The target, a DC-UbP/UBTD2 N-terminal domain-containing protein, had this sequence: MGCASSTPVEEGTTGSNPFDALPAKEKPTKQYARPKWKSQEPMTLSQLQKKREEFWDTQPHYGGDRNIWDALKAACEADQETAKLLIESAGIIVAAHDMTVCYDERGAKYELPKYVLSEPVNLAKDQ

The starting binder, a nanobody, had this one: QVKLEESGGGLVQAGGSLRLSCAASGSVSSINNMGWFRQAPGKEREFVADITLGSGTIYYADSVKGRFTIYRDNYKNTVYLQMNSLKPEDTAVYYCNANLKYRNRGYWGQGTQVTVSS

Co-folded model of the target and the binder:
Amino acid sequence: MGCASSTPVEEGTTGSNPFDALPAKEKPTKQYARPKWKSQEPMTLSQLQKKREEFWDTQPHYGGDRNIWDALKAACEADQETAKLLIESAGIIVAAHDMTVCYDERGAKYELPKYVLSEPVNLAKDQ
Amino acid sequence: QVKLEESGGGLVQAGGSLRLSCAASGSVSSINNMGWFRQAPGKEREFVADITLGSGTIYYADSVKGRFTIYRDNYKNTVYLQMNSLKPEDTAVYYCNANLKYRNRGYWGQGTQVTVSS
């Protein structure tokens, strides 16, 4: 029975471009940590949410690509795995390990304050 | 408009050093920050280092921390990347980047090849 097995893999890389896409299971995945920070004065969740809403509503008026701002907002509001997918699909380059500094493919820089990325360690109660 | 001109690339043995330079011209007073990115064959462009010209705030990619140093000339619109302890995986085209203070406008240089032989 079947002693002959054809294994063309010995001749491997014939006819392929040297930089063909990697298989999906071997693709490295970056993890983007969320910063740990303490607010100078304790704030409530309601105050934090208002501060975040103001940031996201105003920043695109000062520059940058709206699609990139939208992707960054979605990534900040998502769990870490979903954030990674959003960042990668938008072509966003994360410079700092905690997402505070990002670039788009045209080289524009986007700075995110820590308060849109995570809750402060000293979050106060709403009341 | 801003124009960026890189120089200093070349061939070096593993463990060696190179210094890249990026000279900015044009509307240079409008520049907020300058930095370096790199792209190896078949890979996406990745961040290397950035310096904010006013504050001097510096960021490095984790893969280059402790080996690469970004700095500016105090009297010129030139940023340098000192690359020490080079490894074959540092082989790439290195691109200078600059961003304007207003409108998040980014600019790229033409790139300079760095090749690290094992």

The site centred on target strands and a turn running from Val101 to Lys109, flanked by loops at Gly63 and Ile93. The nanobody rested framework residues Phe37 and Phe47 against target Tyr103, paired Asp50 with target Lys109, and hydrogen-bonded to the target's backbone through Asn97, Asn99 and Trp108.

Every structure and binding outcome here came from a computer prediction, and none was measured in an assay. Residues are numbered sequentially along each chain, not by an antibody scheme. All substitutions were in the binder, each set made on the best design so far, which we'll call the baseline.

## Design 1: positions 59, 97 and 99

We began with aspartate in place of Tyr59 in CDR2, plus threonine in place of Asn97 and leucine in place of Asn99 in CDR3. This design was predicted to bind far worse, and no reliable pose emerged. Tyr59 had rested on target Val101, while both asparagines had bonded to the backbone of target Gly107. Leucine's side chain cannot hydrogen-bond, which may have contributed.

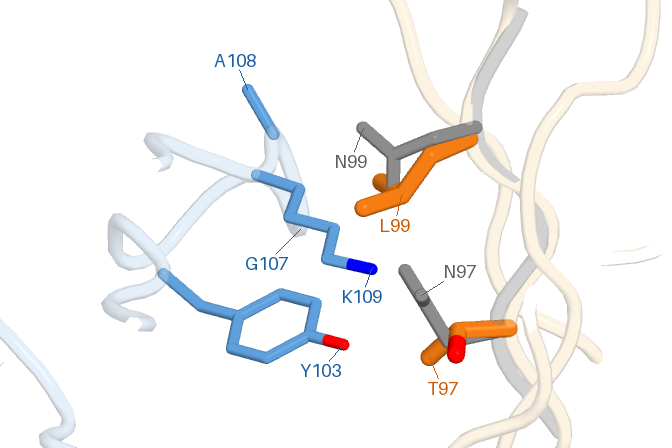
Leucine in place of Asn99 and threonine in place of Asn97, overlaid on the earlier pose, with old side chains gray, new ones orange, and target Tyr103 and Gly107 to Lys109 blue. Throughout, dashed lines are the polar contacts of just the one model drawn; the text follows the consensus of the predictions, so the two can differ.

## Design 2: positions 33, 59 and 99

Next came leucine in place of Asn33 in CDR1, phenylalanine in place of Tyr59 and arginine in place of Asn99. The result underperformed badly in silico and could not be placed with confidence. Asn33 had only grazed the target, but Asn99 had bonded to the backbone of target Gly107 and Lys109. Arginine was perhaps too long to do likewise.

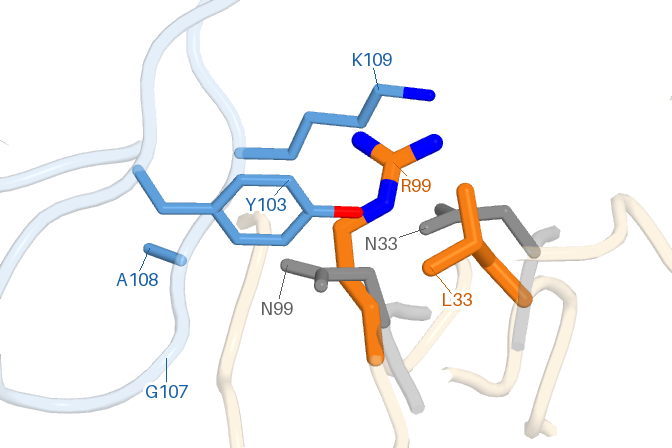
Arginine in place of Asn99 and leucine in place of Asn33, with target Tyr103 and Gly107 to Lys109.

## Design 3: positions 52 and 106

With aspartate in place of Thr52 in CDR2 and arginine in place of Gly106 in CDR3, predicted binding was much weaker. Thr52 had brushed target Lys109, and Gly106 had lain beside the target's turn at Gly107. Arginine might have crowded that turn, though there was no trustworthy pose to check.

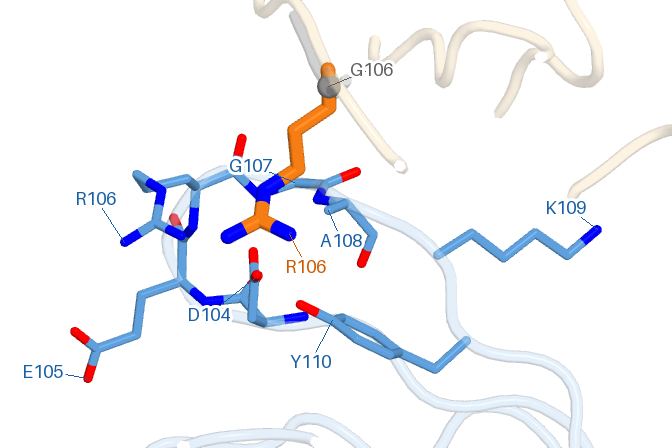
Arginine in place of Gly106, overlaid on the earlier pose, with target Asp104 to Tyr110.

## Design 4: positions 52, 97, 99 and 106

This design had valine in place of Thr52, threonine in place of both Asn97 and Asn99, and alanine in place of Gly106. It was predicted to bind far more weakly, and its placement was uncertain. Threonine can hydrogen-bond, but its short, branched side chain may not have reached the target backbone as the asparagines had.

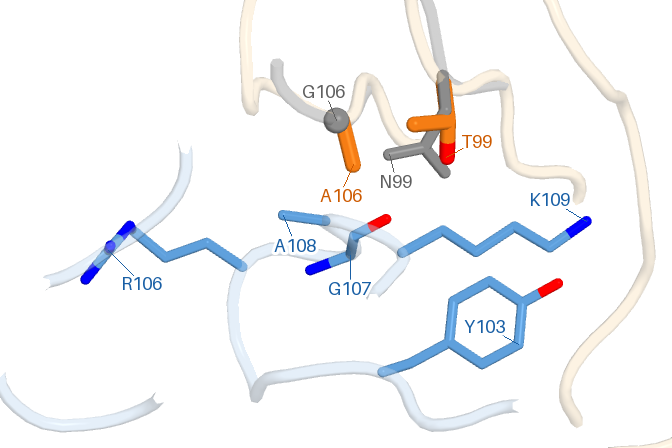
Threonine in place of Asn99 and alanine in place of Gly106, overlaid on the earlier pose, with target Arg106 to Lys109.

## Design 5: positions 59, 103, 104 and 106

Leucine in place of Tyr59 came with aspartate in place of Arg103, tyrosine in place of Asn104 and alanine in place of Gly106. Together they outperformed the start in silico and became the baseline.

In a shifted pose, Leu59 reached target Ala95 and Ala96 as well as Val101, a nonpolar patch suited to leucine. In CDR3, Tyr104 gave up asparagine's bond to the target Lys109 backbone but met target Trp69 and Tyr110, plausibly a useful gain in aromatic packing. Ala106 touched target Gly107, while Asp103 lost the backbone bond to target Tyr62. No single substitution could be credited.

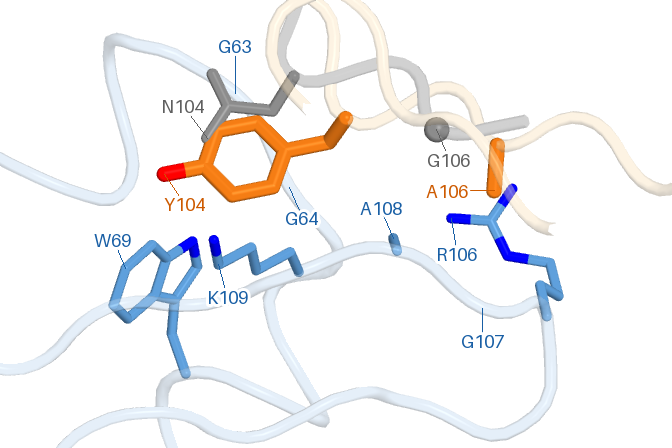
Tyrosine in place of Asn104 and alanine in place of Gly106, with target Gly63, Gly64, Trp69 and Gly107.

## Design 6: positions 103 and 106

Arginine in place of Asp103 and glycine in place of Ala106 restored two original residues. This design was predicted to bind better and became the baseline, carrying Leu59 and Tyr104 forward.

Neither residue at 103 held a steady contact. The pose moved again: binder Trp108 regained a bond to the target Glu105 backbone, lost in the previous design, while Thr52 dropped a newly acquired bond to target Lys109. Removing alanine's methyl group may have let the binder settle against the turn.

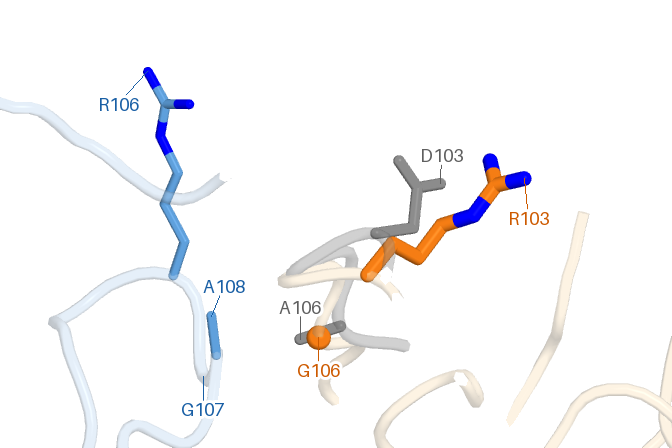
Glycine in place of Ala106 and arginine in place of Asp103, with target Arg106 to Ala108.

## Design 7: positions 99 and 107

Aspartate in place of both Asn99 and Tyr107 made predicted binding far worse. Binder position 107 only skimmed target Arg106 either way. Asp99 kept the bond to the target Lys109 backbone, but lost its packing there and the bond to target Gly107. That suggested a need for asparagine's amide, which can donate a hydrogen bond where charged aspartate cannot.

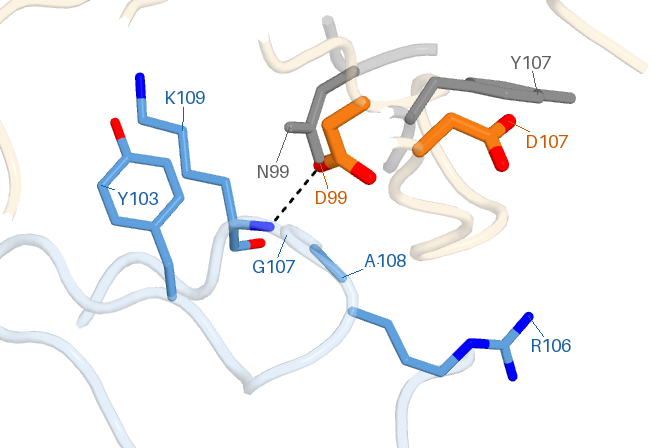
Aspartate in place of Asn99 and Tyr107, with target Tyr103 and Arg106 to Lys109.

## Design 8: positions 50, 52 and 107

Here we had tryptophan in place of Asp50, isoleucine in place of Thr52 and leucine in place of Tyr107. The design fell far below the baseline in silico, with no dependable pose. Of the replaced residues, only Asp50 in CDR2 had been firmly engaged, hydrogen-bonding to target Tyr103 and forming a salt bridge with target Lys109. A bulky, uncharged ring probably could not stand in for it.

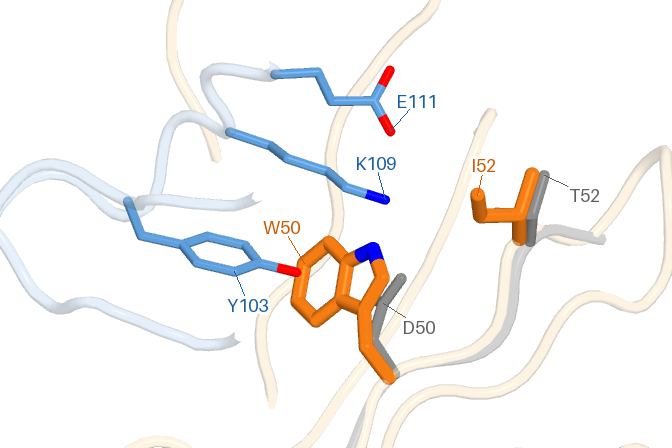
Tryptophan in place of Asp50 and isoleucine in place of Thr52, overlaid on the earlier pose, with target Tyr103, Lys109 and Glu111.

## Design 9: positions 33 and 104

With arginine in place of Asn33 and serine in place of Tyr104, the nanobody was predicted to bind much more weakly. It adopted a different pose, with Arg33 pairing with target Glu77 and the Ser104 backbone bonding to that of target Asp79. Losing the ring that had lain against target Trp69 and Tyr110 may have loosened the original arrangement.

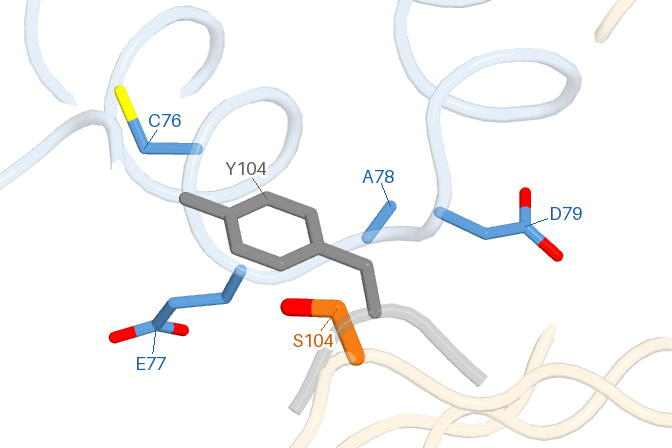
Serine in place of Tyr104, with the old binder overlaid on the new pose and target Cys76 to Asp79.

## Design 10: positions 52, 59 and 106

Serine in place of Thr52, methionine in place of Leu59 and asparagine in place of Gly106 underperformed heavily in silico. Leu59 had covered the patch around target Val101, while the other two had made only glancing contact. Without a credible new pose, the contacts did not explain so large a drop.

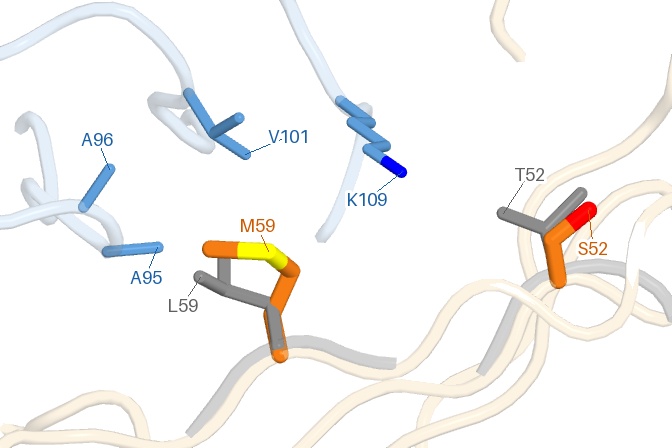
Methionine in place of Leu59 and serine in place of Thr52, overlaid on the earlier pose, with target Ala95, Ala96, Val101 and Lys109.

## Design 11: positions 32, 55 and 105

Each CDR received a substitution: lysine in place of Asn32, aspartate in place of Ser55 and glutamate in place of Arg105. The design was predicted to bind more tightly, and all three entered the baseline.

Where Asn32 had lacked a steady partner, Lys32 formed a salt bridge with target Glu111. Asp55 made no lasting contact, and Glu105, like the arginine before it, grazed target Ala108. Binder Tyr104 also traded packing on target Gly64 for hydrogen bonds to target Gln59 and the Tyr62 backbone. The new charge pair was a plausible contributor, though never tested alone.

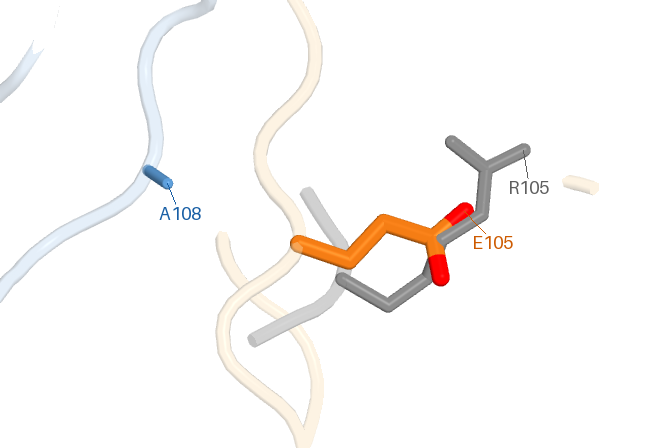
Glutamate in place of Arg105, with target Ala108.

## Design 12: positions 103 and 105

Tyrosine in place of Arg103 and aspartate in place of Glu105 gave a design predicted to bind worse. Faint contacts with target Tyr62 and Ala108 disappeared, and binder Tyr104 lost its recent bonds to target Gln59 and Tyr62. These flanking residues may therefore have mattered by positioning the tyrosine between them.

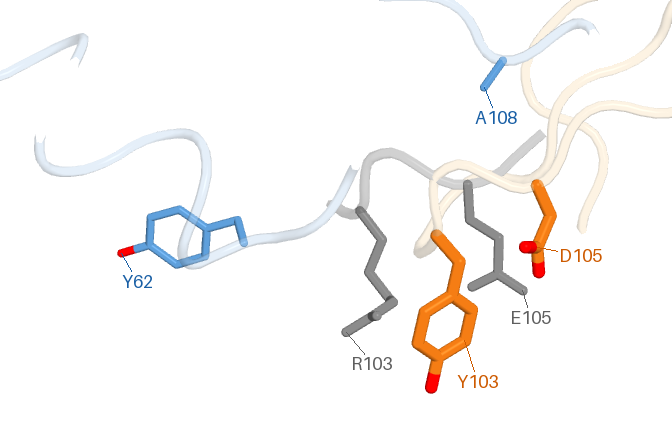
Tyrosine in place of Arg103 and aspartate in place of Glu105, with target Tyr62 and Ala108.

## Design 13: positions 104, 106 and 107

Then came histidine in place of Tyr104, threonine in place of Gly106 and arginine in place of Tyr107. Predicted binding weakened sharply. In a shifted pose, the smaller His104 missed target Gln59, Trp69 and Tyr110, and Arg107 found no steady partner. Thr106 bonded to the backbone of target Arg106, but binder Asn97 and Trp108 lost bonds to the same turn, apparently a poor exchange.

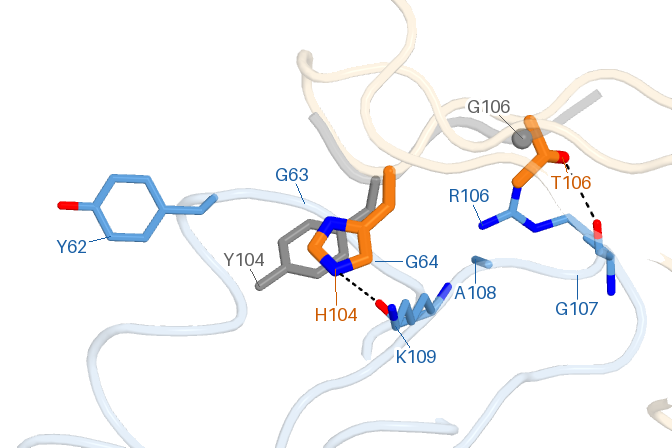
Histidine in place of Tyr104 and threonine in place of Gly106, with the old binder overlaid on the new pose and target Tyr62 to Gly64 and Arg106 to Lys109.

## Design 14: positions 59, 106 and 107

A design with valine in place of Leu59, leucine in place of Gly106 and alanine in place of Tyr107 was predicted to bind far worse. The shorter Val59 touched target Ala95 rather than Ala96 and Val101, and Ala107 held no contact. Leu106 pressed against the turn, the pose shifted, and binder Asn97 lost its bond to target Gly107. Added bulk may have displaced better contacts than it made.

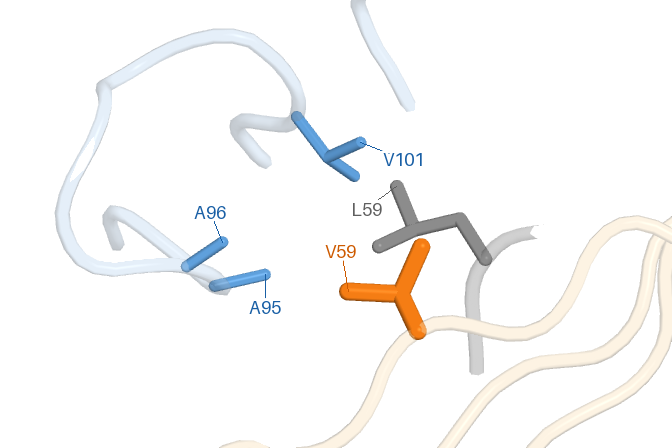
Valine in place of Leu59, with target Ala95, Ala96 and Val101.

## Design 15: positions 52, 97, 102 and 104

This design combined isoleucine in place of both Thr52 and Tyr102, arginine in place of Asn97 and phenylalanine in place of Tyr104. It underperformed by a wide margin in silico, leaving its pose unresolved. Phenylalanine lacked the hydroxyl that had presumably bonded to target Gln59, and arginine may have fitted poorly beside target Gly107. Those effects could not be separated.

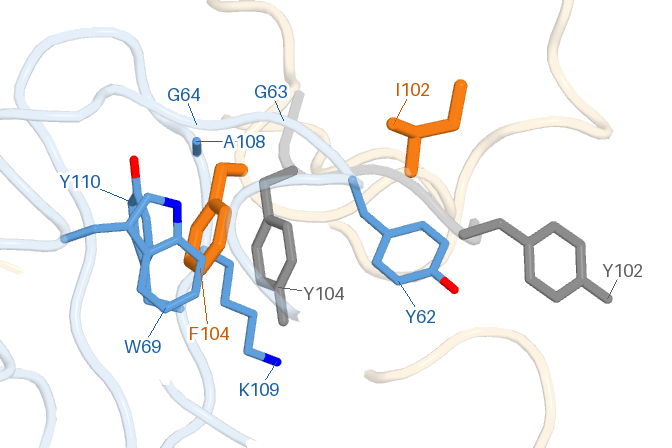
Phenylalanine in place of Tyr104 and isoleucine in place of Tyr102, overlaid on the earlier pose, with target Tyr62, Trp69 and Tyr110.

## Design 16: positions 33, 99, 104 and 106

Threonine in place of Asn33 joined glutamate in place of Asn99, leucine in place of Tyr104 and valine in place of Gly106. The combination was predicted to bind far more weakly. Thr33 stayed peripheral, Glu99 lost the bond to target Gly107, and Leu104 retained only target Gly63. Val106 leaned on the turn, but the shifted pose lacked the salt bridge to target Glu111. Any of these losses could have contributed.

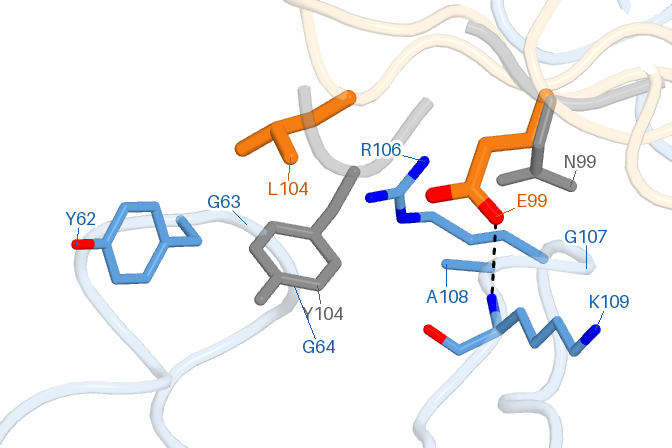
Leucine in place of Tyr104 and glutamate in place of Asn99, with the old binder overlaid on the new pose and target Tyr62 to Gly64 and Arg106 to Lys109.

## What the predictions favored

The best overall was design 11, predicted to bind far better than the start, with a confidently modelled interface. It carried Lys32, Asp55, Leu59, Tyr104 and Glu105, in this sequence: QVKLEESGGGLVQAGGSLRLSCAASGSVSSIKNMGWFRQAPGKEREFVADITLGDGTILYADSVKGRFTIYRDNYKNTVYLQMNSLKPEDTAVYYCNANLKYRYEGYWGQGTQVTVSS

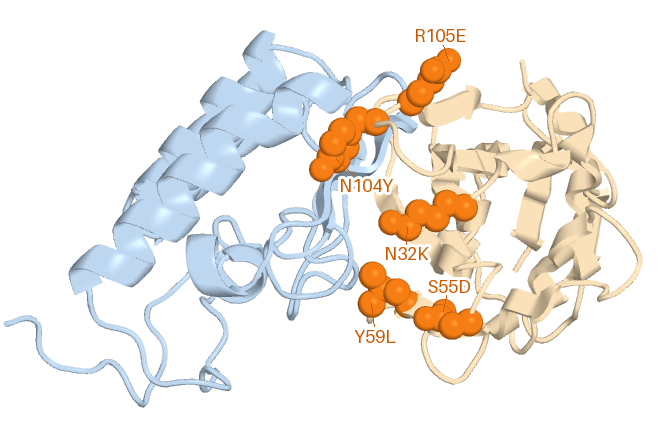
The whole final complex, with the target pale blue, the binder pale orange and side chains that differ from the start as orange spheres.

So what did this target want? The predictions favored a polar core, with binder Asn97, Asn99 and Trp108 bonding to the backbone around the target's turn, and acidic Asp50 meeting target Tyr103 and Lys109. Alongside it, binder Phe37, Arg45 and Phe47, which were never varied, covered target Ile93, Ala95 and Tyr103. At the binder's edges, the predictions favored leucine at 59 for the nonpolar patch, lysine at 32 opposite target Glu111, and tyrosine at 104 for both aromatic packing and hydrogen bonding.

Because substitutions came in groups, the cautions remained inferences. Every design that replaced binder Asp50, Asn97, Asn99 or Tyr104 fared far worse in silico, as did every design with anything larger than alanine at 106. The predictions favored keeping glycine there, and adding contacts at the edges without disturbing the bonds to the target's backbone.